A binder for this site on DNA polymerase III subunit chi from Rhodoblastus faced two kinds of chemistry side by side: a patch of aromatic and proline rings, and an acidic loop with exposed backbone groups. Covering such a surface meant shielding the rings from water while leaving the polar groups with partners. All structures and binding outcomes described here were computational estimates, and none was measured.

The target sequence was: MTEGRQTEVWFYQLLRRRLEQVLPSLVERTRQRGWRAIIQTATPERLSAIDDLLWTYAEDSFLPHGAIKGGDPEMQPVFLTLGPENANAARVRFLLEGVEAAPFVDQGYERLIVLFDGRDEAFLANARAQWKTLRQSNADLAYWAETDEGGWQKQG

The starting design, an 84-residue minibinder, was: SFIRRWLGYKAELLANPKGDTIERIEGVLLRLMKKNPEYAEDILESLKILKEEVKASKKYSPEEKERIIKTADSFIKMVEEFLQ

Backbone model:
């Protein structure tokens, strides 16, 4: 059992925007705190799409990051991967589209972020199953649902 | 280099710029150099590499290549002035 604060596990349920519209801002907030991040995807196709997204989401954006194939993972402020490693000393791990958070609860992260499209029945069911499992752990859980105004409302 | 990767993606915007796109990209480079002066040499080298890649590319028309290279030269001049 780690002394001090529990790992936060935050669920972000999308109800209006696509993941591609939300993920960059969440990653930027992590960077603004001075923290490194990992983004884990379930498939190589999604890893490649997210890699491209983080270079292109705004004309004047600049979000330094690397992916599993790119080398020097320990130097990356944001690292994209398919696997369970923490190669860049990230404090925040993003678990996209069905990736499970439970394996990471006791690995020293400040925050695990489960981000999913709540309009997709399979992702919603997966997120609810993850929530149920994690309630039995030492994780500090929060569930955020997207509002009509593009903000977030805590529901548990 | 992150800057080299980033410039590769921005080349498409420079090929057919709209509104204030060039000024917005220039602004990113200026902010990076002002906050991190050590990036200036990386930016300069990355812009030179972009020009060579564009010249060799089959992705762009001759007119698009000319626009990208002209803008890259403008950015190079800006970086060289910063380094003085």
């Amino acid at each position: 059992m780690t002394e001090g604060r529990q790992t936060e596990v935050w669920f972000y349920q999308l109800l209006r925007r696509r993941l591609e519209q939300v993920l960059p801002s969440l990653v930027e907030r992590t960077r603004q705190r001075g923290w490194r991040a990992i983004i884990q995807t379930a498939t190589p196709e999604r890893l490649s799409a997210i890699d491209d997204l983080l270079w292109t989401y705004a004309e004047d954006s600049f979000l330094p990051h690397g992916a599993i194939k790119g080398g020097d993972p320990e130097m990356q402020p944001v690292f994209l991967t398919l696997g369970p490693e923490n190669a860049n000393a990230a404090r925040v791990r993003f678990l996209l589209e069905g990736v499970e958070a439970a394996p990471f609860v006791d690995q020293g992260y400040e925050r695990l972020i489960v981000l999913f499209d709540g309009r997709d029945e399979a992702f919603l069911a997966n997120a609810r199953a993850q929530w149920k499992t994690l309630r039995q752990s030492n994780a500090d859980l929060a569930y955020w649902a997207e509002t009509d105004e593009g903000g977030w409302q805590k529901q548990g | 280099s992150f800057i080299r990767r980033w410039l590769g993606y921005k080349a498409e915007l420079l090929a057919n710029p709209k509104g204030d796109t060039i000024e917005r990209i220039e602004g990113v480079l200026l902010r990076l150099m002002k906050k991190n002066p050590e990036y200036a040499e990386d930016i300069l080298e990355s812009l030179k590499i972009l020009k060579e890649e564009v010249k060799a590319s089959k992705k762009y028309s001759p007119e698009e290549k000319e626009r990208i290279i002209k803008t890259a030269d403008s950015f190079i001049k800006m970086v060289e002035e910063f380094l003085q």

In the starting model, binder helix 1 lay across target Trp55 and Phe62, while helix 2 met the target loop at Glu59, Asp60 and Phe62. Each step applied substitutions to the current lead, initially this design, and was judged against it.

The first step combined p.Phe2Val and p.Thr21His. Binder Phe2, in helix 1, had rested against target Trp55, Phe62, Pro64, Gln76 and Pro77, and Thr21, in helix 2, had touched and hydrogen-bonded to target Glu59. Predicted binding was much weaker, and no reliable binding mode emerged. Loss of either the ring or the hydrogen bond could have contributed.

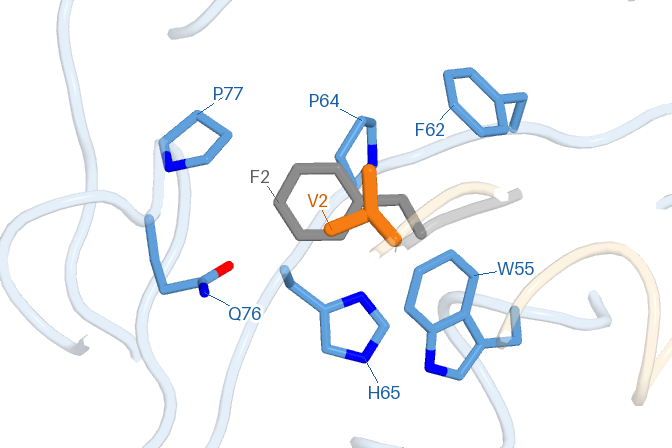
Binder substitution p.Phe2Val, with the old side chain in gray, the new one in orange, and target residues including Trp55, Phe62 and Pro64 in blue. Throughout, dashed lines are the polar contacts of just the one model drawn; a bond that most other predictions lack is treated as absent in the text.

The second step, p.Phe2Thr, changed only the ring that met target Trp55, Phe62 and their neighbors. It was strongly disfavored by the calculation. The binder could not be placed with confidence, probably because a short, polar threonine could not cover so broad and hydrophobic a patch.

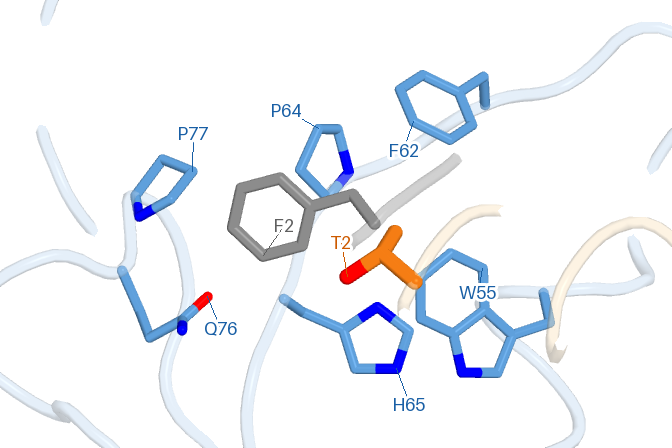
Binder substitution p.Phe2Thr beside target Trp55, Phe62, Pro64 and Pro77.

In the third step, p.Thr21Tyr replaced the binder threonine that hydrogen-bonded to target Glu59. The result was a predicted loss, with the geometry of the complex left uncertain. Tyrosine retained a hydroxyl but carried it much farther from the backbone, so a compact side chain may have suited this position better.

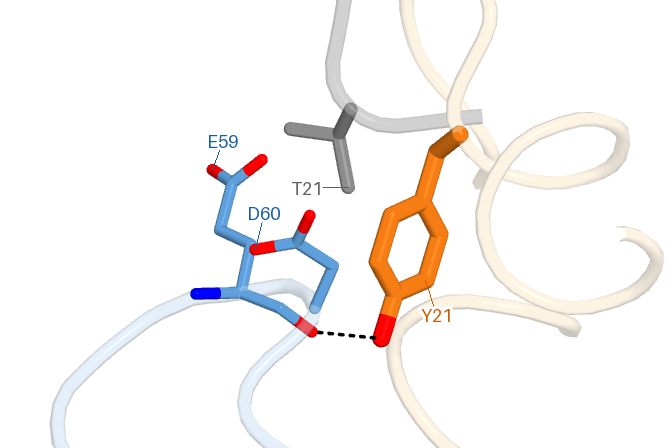
Binder substitution p.Thr21Tyr near target Glu59 and Asp60.

The fourth step paired p.Phe2Gln, at the target's aromatic patch, with p.Arg31Lys, at a helix 2 arginine that only grazed target Asp60. The pair was computed to be unfavorable and gave no dependable pose. Exchanging the ring for a polar amide was a plausible cause, although its effect could not be separated from that of the lysine.

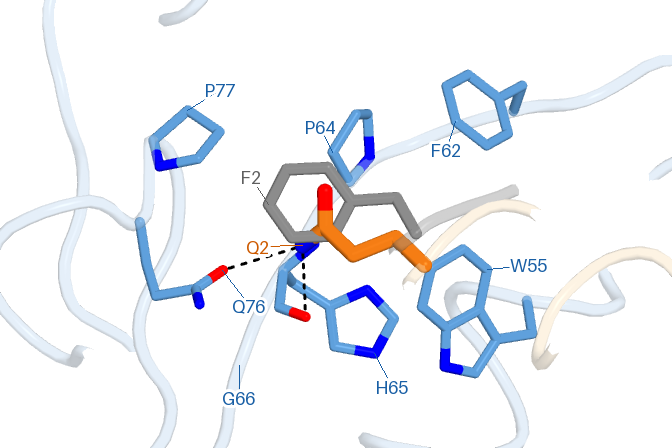
Binder substitution p.Phe2Gln among target Trp55, Phe62, Pro64, His65 and Gln76.

The fifth step, p.Phe2Leu, put an aliphatic side chain where the binder's ring had contacted target Trp55, Phe62 and Pro64. It was predicted to destabilize the complex severely, and its contacts could not be assigned. Hydrophobicity alone therefore seemed insufficient, and the size and flat face of the ring probably mattered.

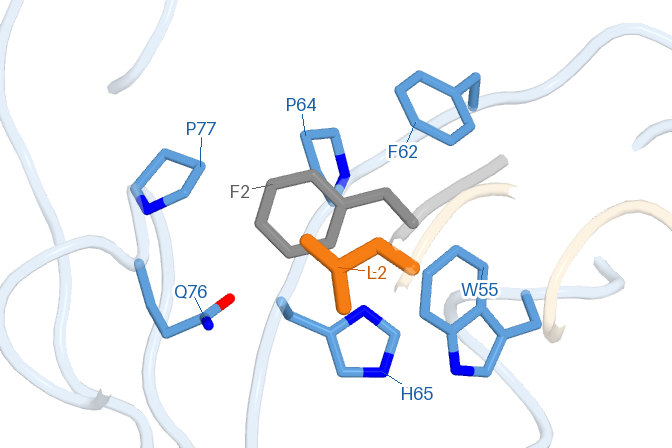
Binder substitution p.Phe2Leu with target Trp55, Phe62, Pro64 and Gln76.

The sixth step was p.Tyr9Leu. Binder Tyr9, in helix 1, had hydrogen-bonded to target Asp52 and lain against Asp52, Trp55 and Thr56. A large predicted loss followed, without a well-defined complex. Leucine offered neither a hydroxyl for the carboxylate nor a broad face for the target helix, and either deficit could have been responsible.

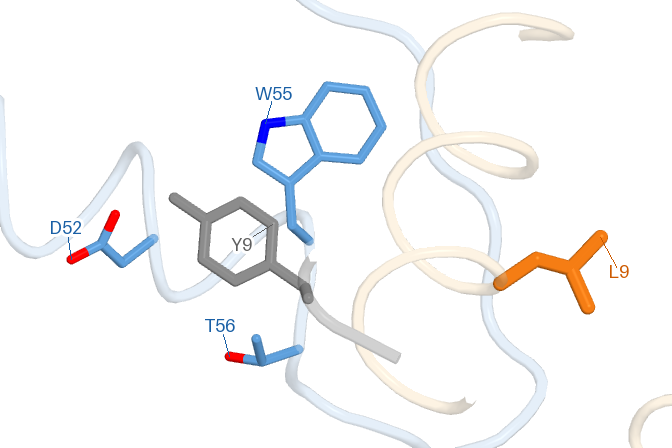
Binder substitution p.Tyr9Leu, overlaid on the earlier design's pose, beside target Asp52, Trp55 and Thr56.

In the seventh step, p.Arg31Leu removed the binder's positive charge at the fringe of target Asp60. Predicted binding was far weaker, and the binder's placement became uncertain. So marginal a contact did not explain a loss this large, though longer-range attraction to the acidic loop may have been involved.

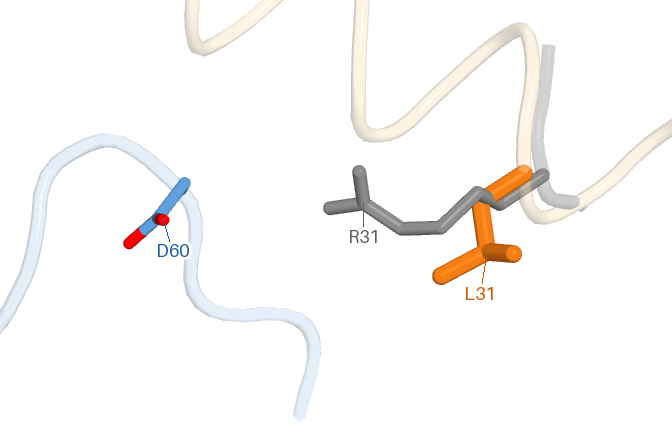
Binder substitution p.Arg31Leu near target Asp60.

The eighth step joined p.Tyr9Ile to p.Lys10Ile. Binder Tyr9 had engaged target Asp52, Trp55 and Thr56, while the adjacent Lys10 had donated hydrogen bonds to the target backbone at Trp55, Ala58 and Glu59. The calculation strongly disfavored the pair and produced no trustworthy arrangement of the chains. Isoleucine side chains could form none of these hydrogen bonds, which likely contributed.

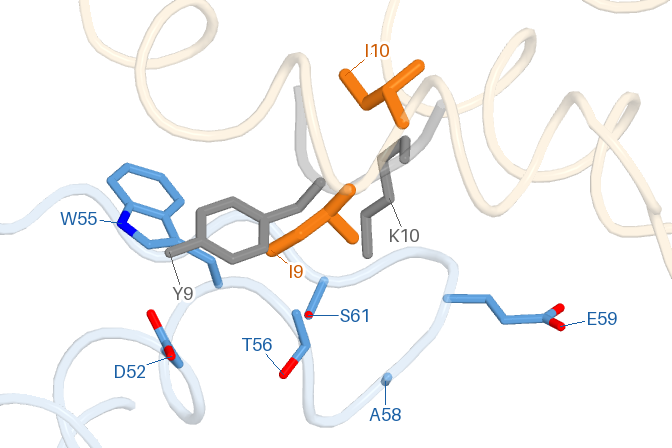
Binder substitutions p.Tyr9Ile and p.Lys10Ile, overlaid on the earlier design's pose, with target Asp52, Trp55, Thr56, Ala58 and Glu59.

The ninth step introduced p.Trp6Asp and p.Lys10Arg. Binder Trp6, in helix 1, had pressed against target Trp55 and Phe62 and hydrogen-bonded to the backbone of Ser61, close to the backbone groups held by binder Lys10. The combination was computed to be highly unfavorable, and no pose was reliable. Aspartate removed a large ring and brought negative charge toward an acidic loop, making it the likelier cause, but the step did not isolate it.

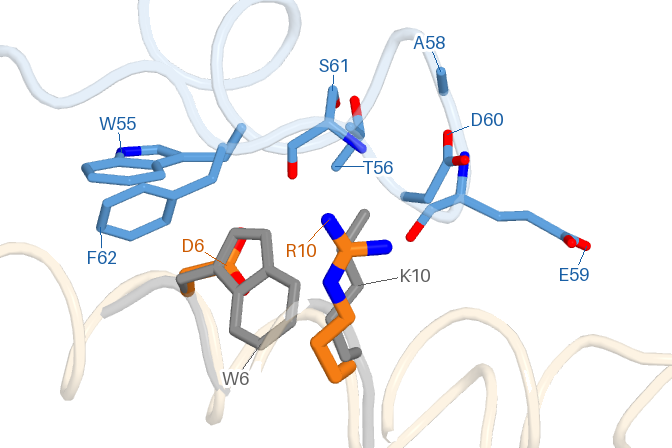
Binder substitutions p.Trp6Asp and p.Lys10Arg, overlaid on the earlier design's pose, with target Trp55, Glu59, Asp60, Ser61 and Phe62.

The tenth step, p.Asp20Asn, neutralized a binder loop residue that sat near the like charge of target Glu59. Predicted binding was essentially unchanged, and the starting design remained the current lead. Asn20 made no persistent contact with the target, suggesting that any repulsion it relieved had cost little.

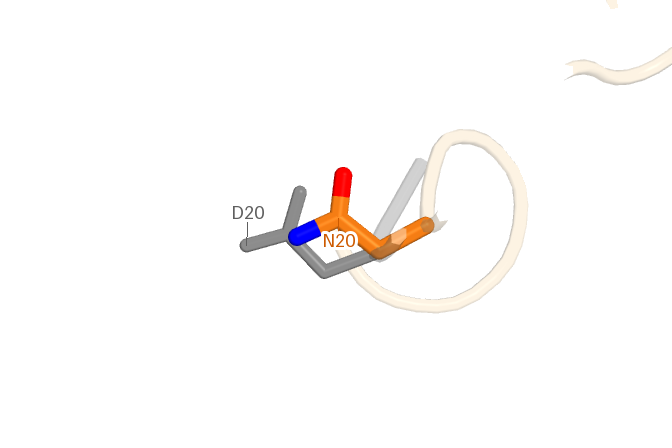
Binder substitution p.Asp20Asn, with no target residue near enough to be drawn.

The eleventh step combined p.Lys10Arg with p.Phe75Tyr. Binder Lys10 had bonded to the backbone of target Trp55, Ala58 and Glu59, whereas binder Phe75, in helix 4, had no lasting target contact. The pair was strongly favored by the calculation, and both substitutions entered the current lead. Arg10 kept the lysine's hydrogen bonds and also reached the backbone of target Ser61, while Tyr75 stayed off the interface. The broad guanidinium group probably spanned the loop's carbonyls more fully, although an indirect contribution from Tyr75 could not be excluded.

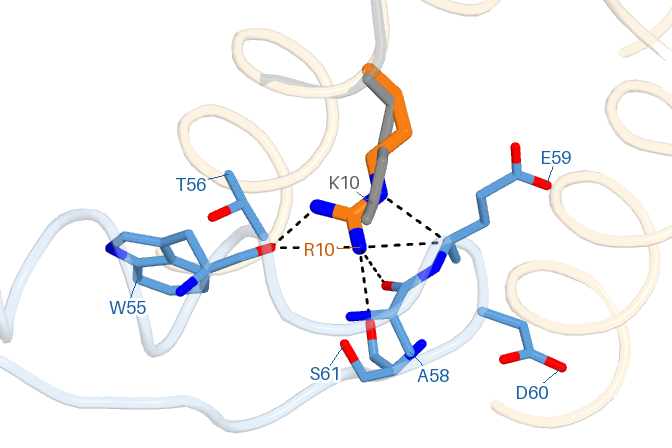
Binder substitution p.Lys10Arg beside target Trp55, Ala58, Glu59 and Ser61.

The twelfth step applied p.Phe2Ile and p.Arg10Ala to this new lead, in which binder Phe2 touched target His65 as well as its earlier partners and binder Arg10 held the loop backbone. Predicted binding was much weaker, with no clear docking geometry. The loss plausibly reflected removal of ring packing, backbone hydrogen bonds or both.

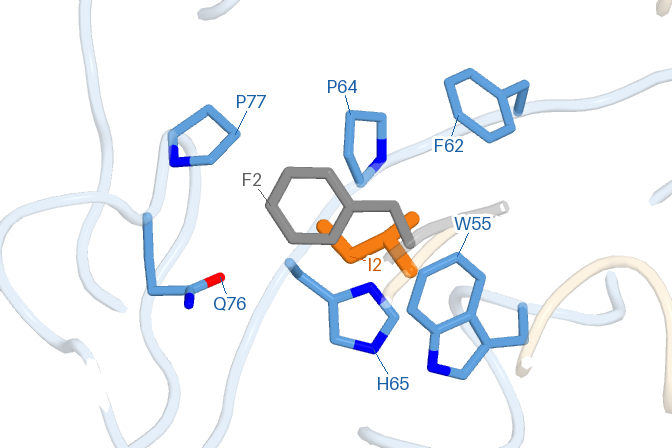
Binder substitution p.Phe2Ile, overlaid on the earlier design's pose, with target Trp55, Phe62, Pro64 and His65.

In the thirteenth step, p.Phe2Gln replaced the ring on the aromatic patch, and p.Arg10Lys reverted the arginine that had reached target Ser61. Together they were predicted to destabilize the complex greatly, and the interface could not be resolved. Because lysine had supported a defined complex in the starting design, the missing ring was probably part of the cause.

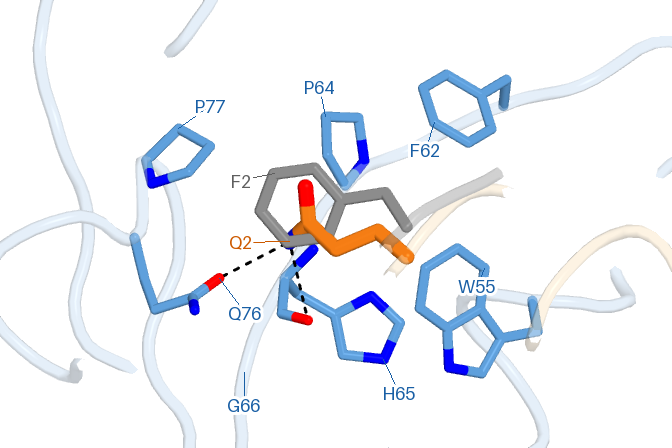
Binder substitution p.Phe2Gln near target Trp55, Phe62, Pro64, Gln76 and Pro77.

The fourteenth step, p.Leu32Met, altered a helix 2 residue that leaned on target Phe62. It produced a large predicted loss. Met32 still touched that ring, but binder Ile3 no longer did. The longer, more flexible methionine may have disturbed the fit around target Phe62, though the contacts accounted only partly for so large an effect.

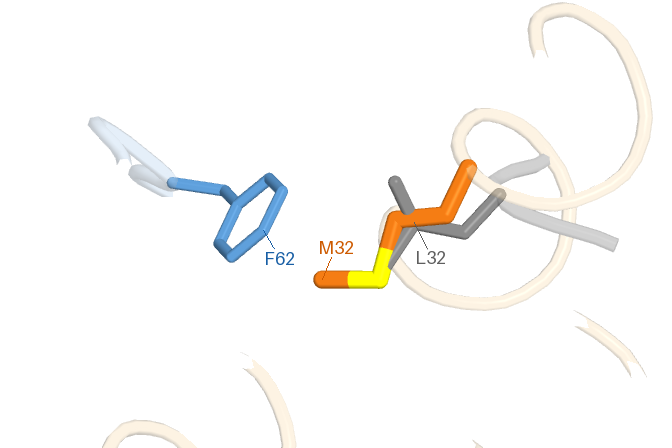
Binder substitution p.Leu32Met beside target Phe62.

The fifteenth step, p.Phe2Tyr, added a hydroxyl to the binder ring that contacted target Trp55, Phe62, Pro64, His65, Gln76 and Pro77. Predicted binding was stronger, and the variant became the current lead. Tyr2 preserved this packing, except with Pro77, and formed a hydrogen bond to target Gln76. Unlike the earlier replacements here it kept the aromatic ring, and the gain likely came from adding a polar partner at the edge of the patch.

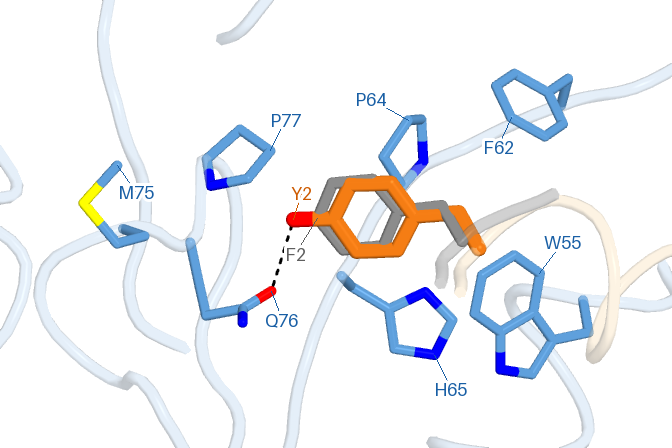
Binder substitution p.Phe2Tyr among target Trp55, Phe62, Pro64, His65 and Gln76.

The sixteenth step was p.Arg24Lys, in helix 2. In the current lead, binder Arg24 formed salt bridges with target Glu59 and Asp60 and lay against Asp60. The substitution was computed to be favorable and was retained. Lys24 kept the Glu59 salt bridge and the packing against Asp60, but the Asp60 salt bridge disappeared, and binder Asp20 again approached the like charge of target Glu59. These contacts did not explain the gain.

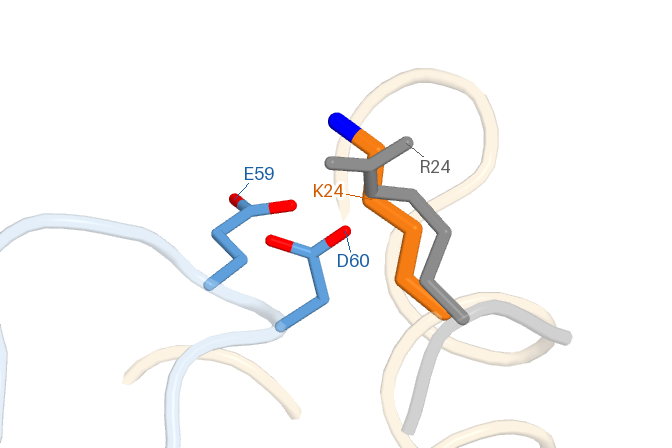
Binder substitution p.Arg24Lys beside target Glu59 and Asp60.

The best design overall thus carried p.Phe2Tyr, p.Lys10Arg, p.Arg24Lys and p.Phe75Tyr. Its interface was modelled with confidence, and its predicted binding was far stronger than that of the starting design.

Its sequence was: SYIRRWLGYRAELLANPKGDTIEKIEGVLLRLMKKNPEYAEDILESLKILKEEVKASKKYSPEEKERIIKTADSYIKMVEEFLQ

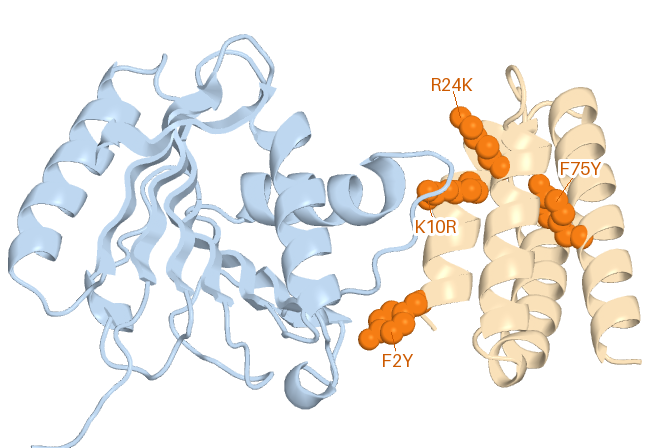
The whole final complex, with the target in pale blue, the binder in pale orange, and side chains that differ from the start as orange spheres.

Taken together, the predictions favored a binder that presented aromatic rings along helix 1 at positions 2, 6 and 9, around target Trp55 and Phe62, with packing support from binder Ile3, Arg5 and Leu32. In the best design each ring also made a hydrogen bond to the target: Tyr2 to Gln76, Trp6 to the Ser61 backbone and Tyr9 to Asp52. The evidence was fullest at position 2, where tyrosine surpassed phenylalanine, and thinner at position 6, which was never changed alone.

At the acidic loop, the predictions favored a hydrogen-bond donor for the target backbone at binder position 10, with arginine doing best when accompanied by Tyr75. They also favored a small polar threonine at position 21 and lysine over arginine at position 24, both facing target Glu59, while neutralizing binder Asp20 made little difference. The changes to avoid, by these calculations, were nonaromatic residues at positions 2 and 9, a bulky ring at 21, leucine in place of the charged Arg31, and even the conservative exchange of Leu32 for methionine.